The target was an amino acid-binding protein from Clostridia.

Target sequence: MNIKVLKDRYSICRLESEDMVPLWVDTKNFISITRTEDELSIVCIDKNIPNEIKSEKGWRVLKVEGPLDFSLIGILSEISGILAKEKISIFVVSTFDTDYILVKEENFEKSIKVLSDNNINII

Starting minibinder sequence: GDYVSALNFVRENDEDDKTSTASITLAAKKDENGEIETFSVKAAIPAGTNILEVEFPDSGTTLTFDLDKTSLDEIFDKLFEEAKKQQ

Predicted structure:
Amino acid sequence: MNIKVLKDRYSICRLESEDMVPLWVDTKNFISITRTEDELSIVCIDKNIPNEIKSEKGWRVLKVEGPLDFSLIGILSEISGILAKEKISIFVVSTFDTDYILVKEENFEKSIKVLSDNNINII
Amino acid sequence: GDYVSALNFVRENDEDDKTSTASITLAAKKDENGEIETFSVKAAIPAGTNILEVEFPDSGTTLTFDLDKTSLDEIFDKLFEEAKKQQ
Repeated sequence: MNIKVLKDRYSICRLESEDMVPLWVDTKNFISITRTEDELSIVCIDKNIPNEIKSEKGWRVLKVEGPLDFSLIGILSEISGILAKEKISIFVVSTFDTDYILVKEENFEKSIKVLSDNNINII
Repeated sequence: GDYVSALNFVRENDEDDKTSTASITLAAKKDENGEIETFSVKAAIPAGTNILEVEFPDSGTTLTFDLDKTSLDEIFDKLFEEAKKQQ
């Protein structure tokens, strides 16, 4: 199992469900947009985000990559369990193909170390 | 009724900007009892372009969007319009 570290810094933004996706949102890098009845949640590169936007800045993105074995079901559980033992808070974006796991910058080096110590290859 | 839309427009560029991927999951409420219908689509951004290509596997319908000229809200709306036709 490989984890690819995205090189940029990311923010998690909370907007109102009725809001349009703002023009300042970078669309040329990793982005995740989720709209529900309750909110518009945007994960985007930490760039040009107005100060008034309710956001949590300073996230690093860990992408789960192949090769994957027979048991795709347990991969997120394994990674989150390793990080939880170290009291590292995460935010997860799940897609059809994989999971993106966000950790705060202050926890990044510890996250990489503990994942490596548990035989997860960091690329 | 209630409307729930979840668009996970996930784009990743390689360090050299030659390869771009997109992952899109569409979800909408089917009825007022909260049942959610998820539509699977295939999405890609061909290397060297900023063109999002989306294919609905069940119908074979394809849509393309120039990401420099089309807002994400427009893309979202058009994808949900097409998803409704798949029902």

All structures and binding effects described here were predicted by computation, not measured.

The first variant combined A6V and I36Y. In the starting design, Ala6 on the binder's first strand only grazed target Thr34 and Arg35, and the binder's loop residue Ile36 had no lasting contact. The pair was predicted to boost binding and became the reference, the design on which further substitutions were made and judged. Val6 made no steady contact, while Tyr36 just reached target Glu37. These contacts did not explain the gain, and neither substitution could be credited alone.

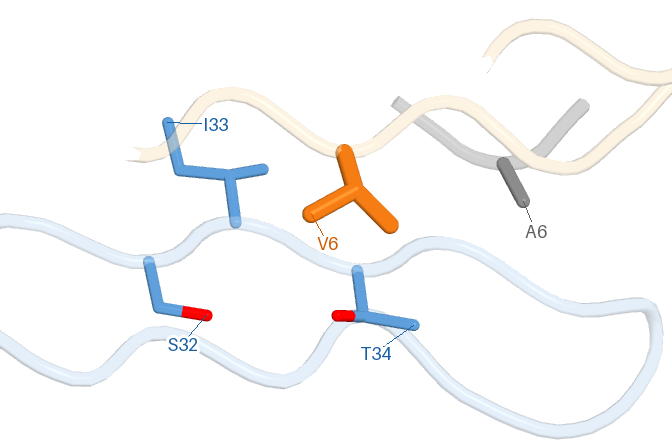
A6V near target Ser32, Ile33 and Thr34, with the old binder laid onto the new pose (old side chain gray, new one orange, target residues blue). Dashes in these pictures mark polar contacts in a single prediction; the discussion ignores those that don't recur across predictions.

L7Y replaced a first-strand leucine that brushed target Ile33. Predicted affinity increased greatly, and the substitution was carried forward. Tyr7 packed against target Ile33 and Arg35, paired with the Arg35 backbone and formed a further hydrogen bond to that residue. Binder Asn8 also gained a bond to the Ile33 backbone, although binder Phe76 lost its packing on Ile33. The aromatic ring and its polar tip probably helped seat the binder strand along the target strand.

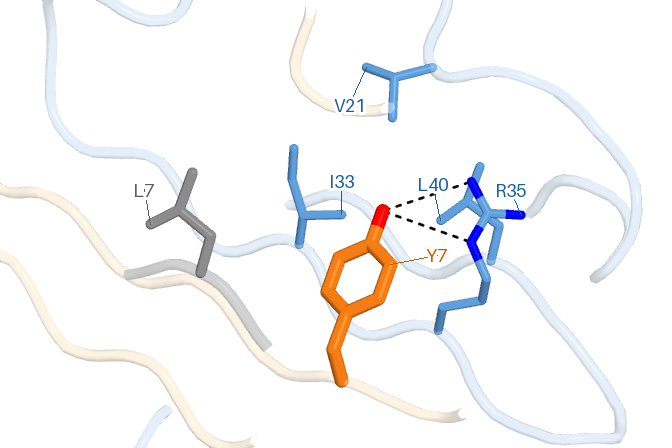
L7Y with target Val21, Ile33, Arg35 and Leu40, the old binder laid onto the new pose.

In the binder's helix, D73Y changed an aspartate that lay against target Met20 and Val21, hydrogen-bonded to the Val21 backbone and formed a salt bridge with target Arg35. The calculation strongly disfavored it. Tyr73 retained only the Met20 contact, suggesting that a bulky neutral ring could not replace a compact carboxylate serving two polar partners.

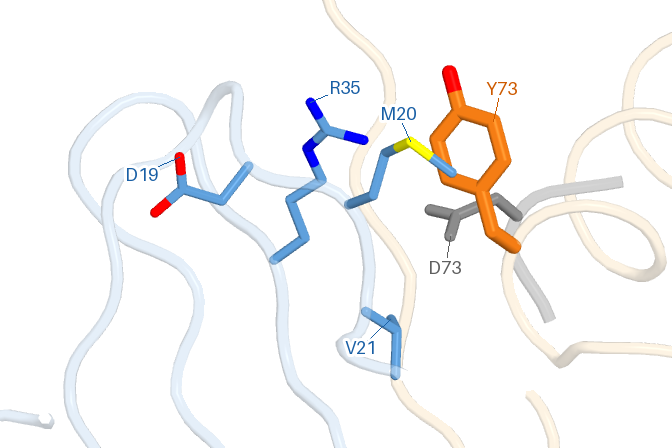
D73Y with target Asp19, Met20, Val21 and Arg35.

F9S altered a first-strand residue whose backbone paired with that of target Ile33. This variant was predicted to diminish binding sharply. The pose shifted: Ser9 paired with target Ile31, and binder Ser5 took over from Tyr7 as the backbone partner of target Arg35. The strand had apparently slipped by two residues, so the phenylalanine side chain may have helped set its register.

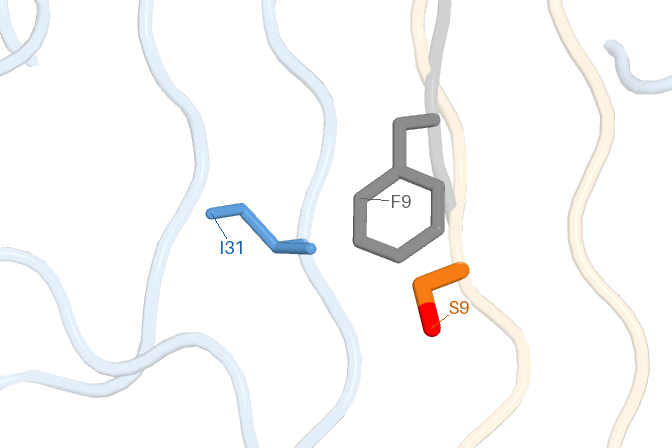
F9S beside target Ile31, with the old binder laid onto the new pose.

L72R and D73A were made together in the helix, where binder Leu72 rested on target Val21 and binder Asp73 linked the Val21 backbone to target Arg35. Predicted affinity decreased steeply, and the binder could not be placed reliably. Putting a charge on a hydrophobic surface and deleting a salt bridge were both plausible causes, but their effects could not be separated.

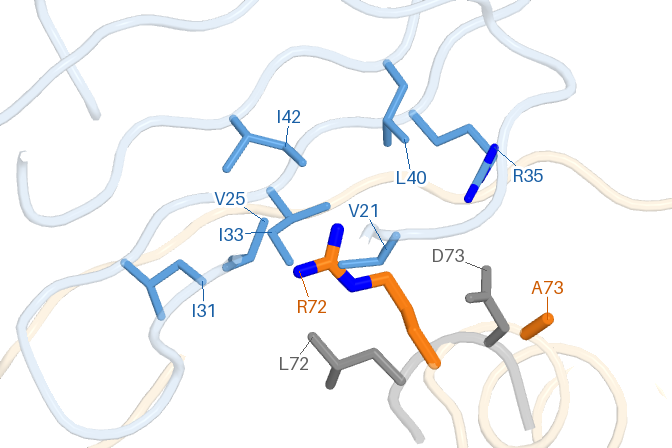
L72R and D73A laid onto the earlier design's pose, near target residues including Val21, Ile33 and Arg35.

Y7F removed the hydroxyl from binder Tyr7, which packed against target Ile33 and Arg35 and hydrogen-bonded to the latter. The change was predicted to be very harmful. Phe7 preserved the packing and backbone pairing, losing only the additional hydrogen bond to Arg35. The hydroxyl therefore seemed to supply something that the ring alone did not.

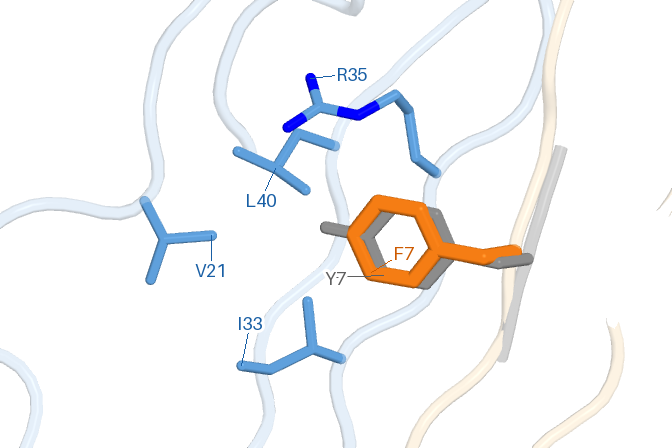
Y7F with target Val21, Ile33, Arg35 and Leu40.

The next variant paired D68G with D73Q. Binder Asp68, in a loop, formed a salt bridge with target Lys28, as binder Asp73 did with target Arg35. The combination was disfavored by the calculation. Gly68 lost touch with the target, whereas Gln73 still contacted target Met20 and hydrogen-bonded to the Val21 backbone and to Arg35. Giving up two charge pairs was the likely cost, though the share of each was unknown.

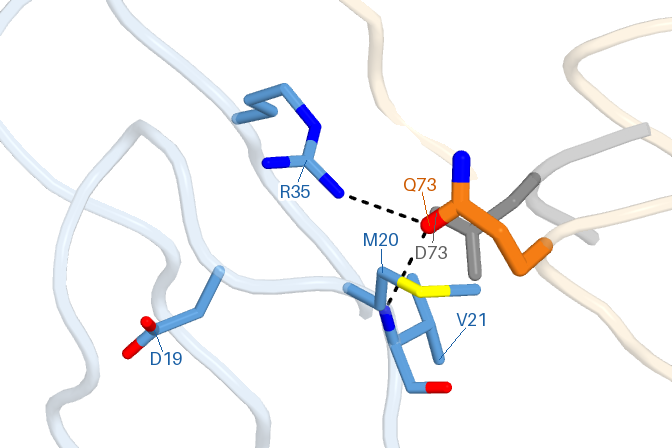
D73Q with target Asp19, Met20, Val21 and Arg35.

R11D reversed the charge of a first-strand arginine that hydrogen-bonded to the backbone of target Thr27 and paired, backbone to backbone, with target Ile31. A large decrease in predicted affinity followed, with no dependable model of the complex. A short carboxylate probably could neither reach the target loop nor donate a hydrogen bond as arginine had.

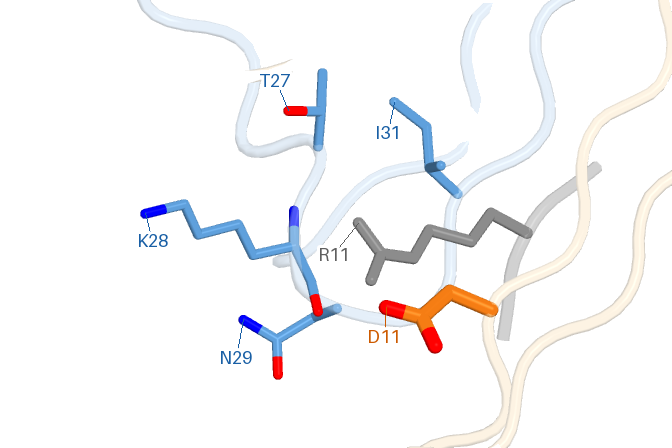
R11D laid onto the earlier design's pose, with target Thr27, Lys28, Asn29 and Ile31.

S40P changed a binder loop serine that had no stable contact with the target. It was predicted to be helpful, and this variant became the reference. Pro40 also stayed clear of the target, but binder Glu12 and Asp17 gained salt bridges with target Lys4, and binder Asp14 no longer sat near the like charge of target Glu65. Proline may have stiffened the loop and adjusted the fold, though no direct contact explained the gain.

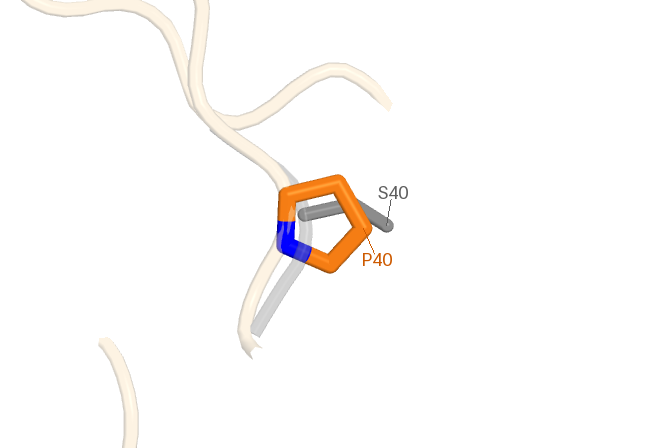
S40P, with no target residue close enough to be drawn.

V10A shortened a first-strand valine nestled among target Phe30, Ser32, Val93 and Thr95. The calculation disfavored this heavily. Of those partners, Ala10 reached only Ser32, so the missing methyl groups probably left a largely hydrophobic patch underfilled.

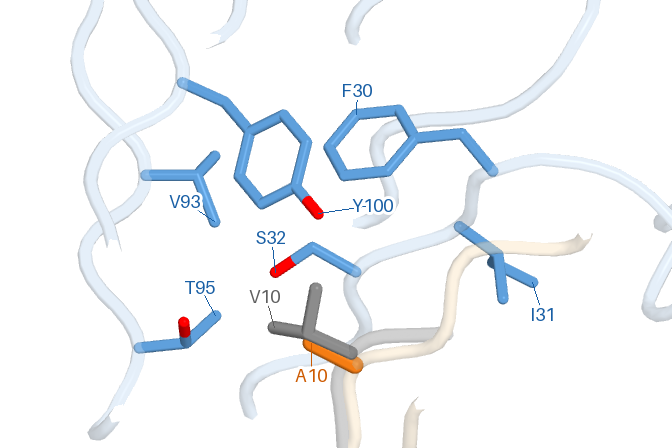
V10A among target residues including Phe30, Ser32, Val93 and Thr95.

Y7W and N8H changed neighbors on the first strand. In the current reference, Tyr7 packed against target Ile33 and Arg35 and paired with the Arg35 backbone, though its additional hydrogen bond was no longer seen. Binder Asn8 bonded to target Thr34 and the Ile33 backbone. Together the substitutions were predicted to diminish binding. Trp7 kept the tyrosine's contacts and added target Val21, while His8 held only the Thr34 bond. The extra packing apparently did not offset the losses, but neither substitution was tested alone.

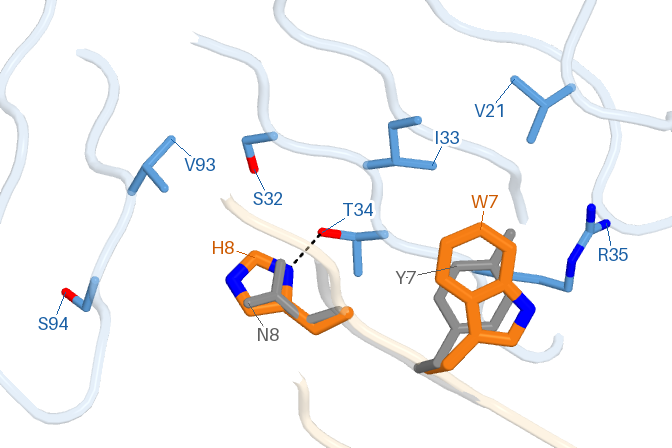
Y7W and N8H near target residues including Val21, Ile33, Thr34 and Arg35.

On the binder's second strand, T19D and S23T replaced a threonine hydrogen-bonded to target Lys4 and a serine resting on target Thr95. Predicted affinity decreased. Thr23 maintained the Thr95 contact, but Asp19 found no steady partner despite carrying a charge opposite to that of Lys4. The lost hydrogen bond may have mattered, although a cost from the larger residue at position 23 could not be excluded.

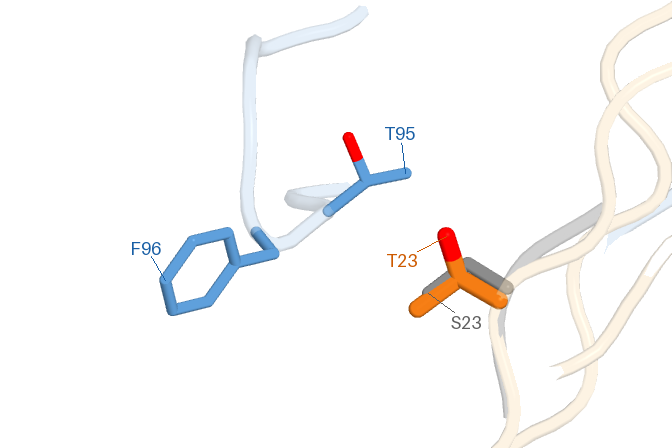
S23T with target Thr95 and Phe96.

V10M put a longer side chain where the binder's valine met target Phe30, Ser32, Val93 and Thr95. It was predicted to be harmful. Met10 kept those contacts and also reached target Tyr100, yet the salt bridges from binder Glu12 and Asp17 to target Lys4, and from binder Asp16 to target Lys7, disappeared. Taken with the alanine result, this suggested a site suited to a compact, branched side chain, where too little bulk cost more than too much.

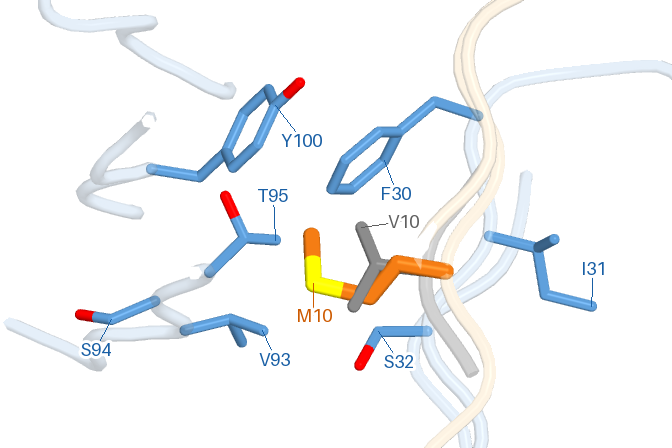
V10M among target residues including Phe30, Val93, Thr95 and Tyr100.

S5T was combined with Y36E. Ser5 on the first strand lightly touched target Arg35, while the binder's loop residue Tyr36 by now packed against target Glu37 and hydrogen-bonded to it. The variant was strongly disfavored by the calculation. Thr5 remained a marginal contact, and Glu36 no longer engaged the target. Repulsion between the two glutamates was a reasonable explanation, though the accompanying substitution left it unproven.

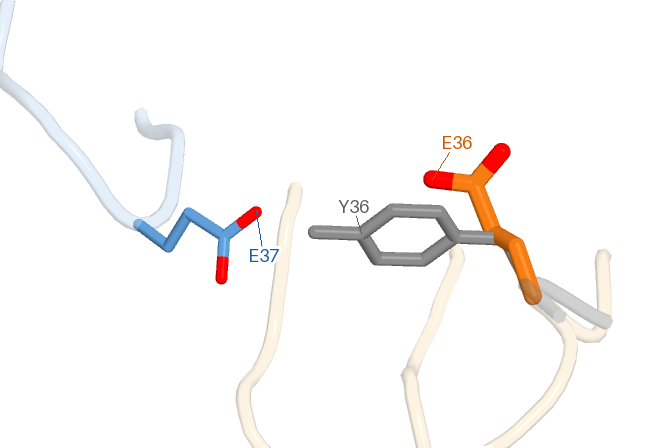
Y36E beside target Glu37.

L72Q exchanged the helix leucine lying against target Val21 for a polar residue of similar size. Predicted affinity fell markedly. Gln72 still touched Val21 and added target Ile33, while the binder's salt bridges to target Lys4 and Lys7 were lost. An amide probably paid a price for shedding water against these hydrophobic side chains, a reading also consistent with the earlier variant containing Arg72.

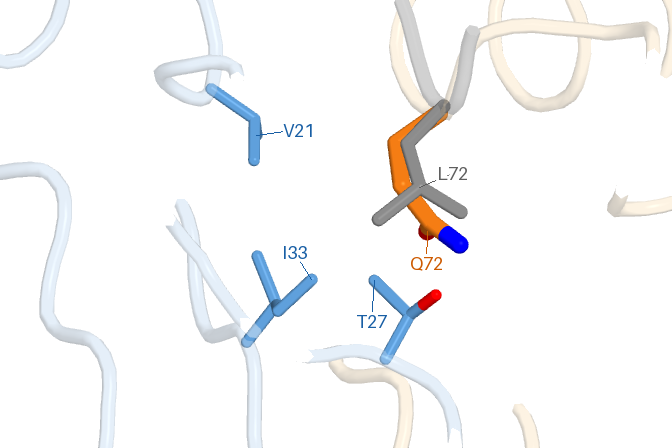
L72Q with target Val21, Thr27 and Ile33.

D73L placed a nonpolar side chain where binder Asp73 contacted target Met20, the Val21 backbone and Arg35. This was predicted to diminish binding severely, and no reliable pose emerged. Leucine resembles aspartate in shape, so the loss of polar interactions was the likely cause. Among the variants at this position, the one containing glutamine, which preserved hydrogen bonding, had suffered least.

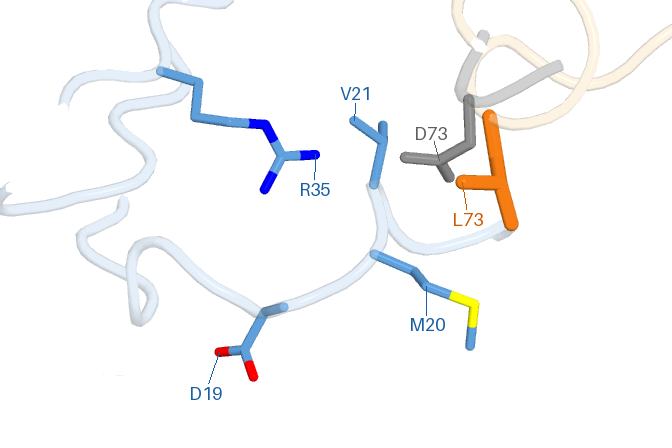
D73L with target Asp19, Met20, Val21 and Arg35.

R11I introduced a branched hydrophobic residue in place of the binder arginine that bonded to the backbones of target Thr27 and Ile31. The calculation disfavored it. Ile11 preserved the strand pairing and packed against Ile31, but could not make the Thr27 bond. Both replacements at this position pointed to the value of a long hydrogen-bond donor, with the strand-friendly isoleucine tolerated better than aspartate.

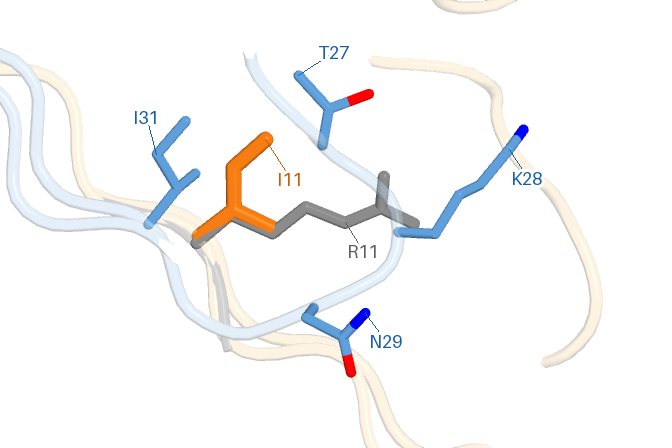
R11I with target Thr27, Lys28, Asn29 and Ile31.

N13E changed a first-strand asparagine that hydrogen-bonded to the backbone of target Lys28. The result was a decrease in predicted affinity. Glu13 only skimmed Lys28, and although binder Glu15 gained a salt bridge with target Lys7, binder Asp16 lost its own. The asparagine amide had probably served as a donor, a role that a carboxylate could not fill.

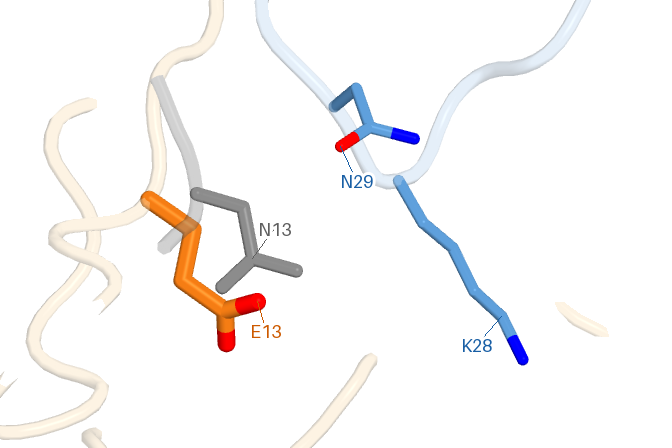
N13E with target Lys28 and Asn29.

The best design overall was the reference carrying A6V, L7Y, I36Y and S40P. Its predicted affinity was far above that of the starting design, and its interface was modelled with confidence.

Final sequence: GDYVSVYNFVRENDEDDKTSTASITLAAKKDENGEYETFPVKAAIPAGTNILEVEFPDSGTTLTFDLDKTSLDEIFDKLFEEAKKQQ

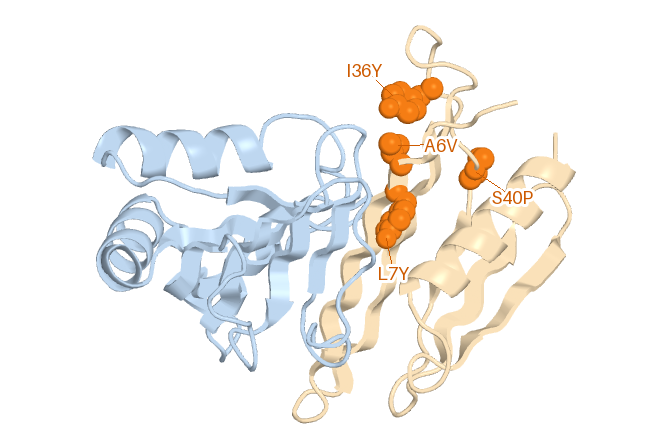
The whole final complex, with the target pale blue, the binder pale orange and the side chains that differ from the start as orange spheres.

For this target, the predictions favored a binder strand paired with the target strand from Ile31 to Arg35, through the backbones of binder positions 7, 9 and 11. Position 7 did best with tyrosine, although the hydrogen bond that set it apart from phenylalanine was not present in every model. Binder Phe9 appeared to hold the register, and a compact valine at position 10 suited the patch around target Phe30 and Val93. Hydrogen-bond donors were preferred at positions 11 and 13, where arginine and asparagine reached the backbone of target Thr27 and Lys28.

On the binder's helix, the calculations favored hydrophobic Leu72 against target Val21, and Asp73 between the Val21 backbone and target Arg35. Around the edges, the preferred design had Tyr36 against target Glu37, proline at position 40, and acidic residues facing target Lys4, Lys7, Lys28 and Lys63. Those lysines did not make added negative charge useful, since every variant placing an acid at binder position 11, 13, 19 or 36 was disfavored, the latter two alongside another substitution. The predictions also argued against small residues at positions 9 and 10, a longer one at 10, a polar side chain at 72 and any loss of the carboxylate at 73.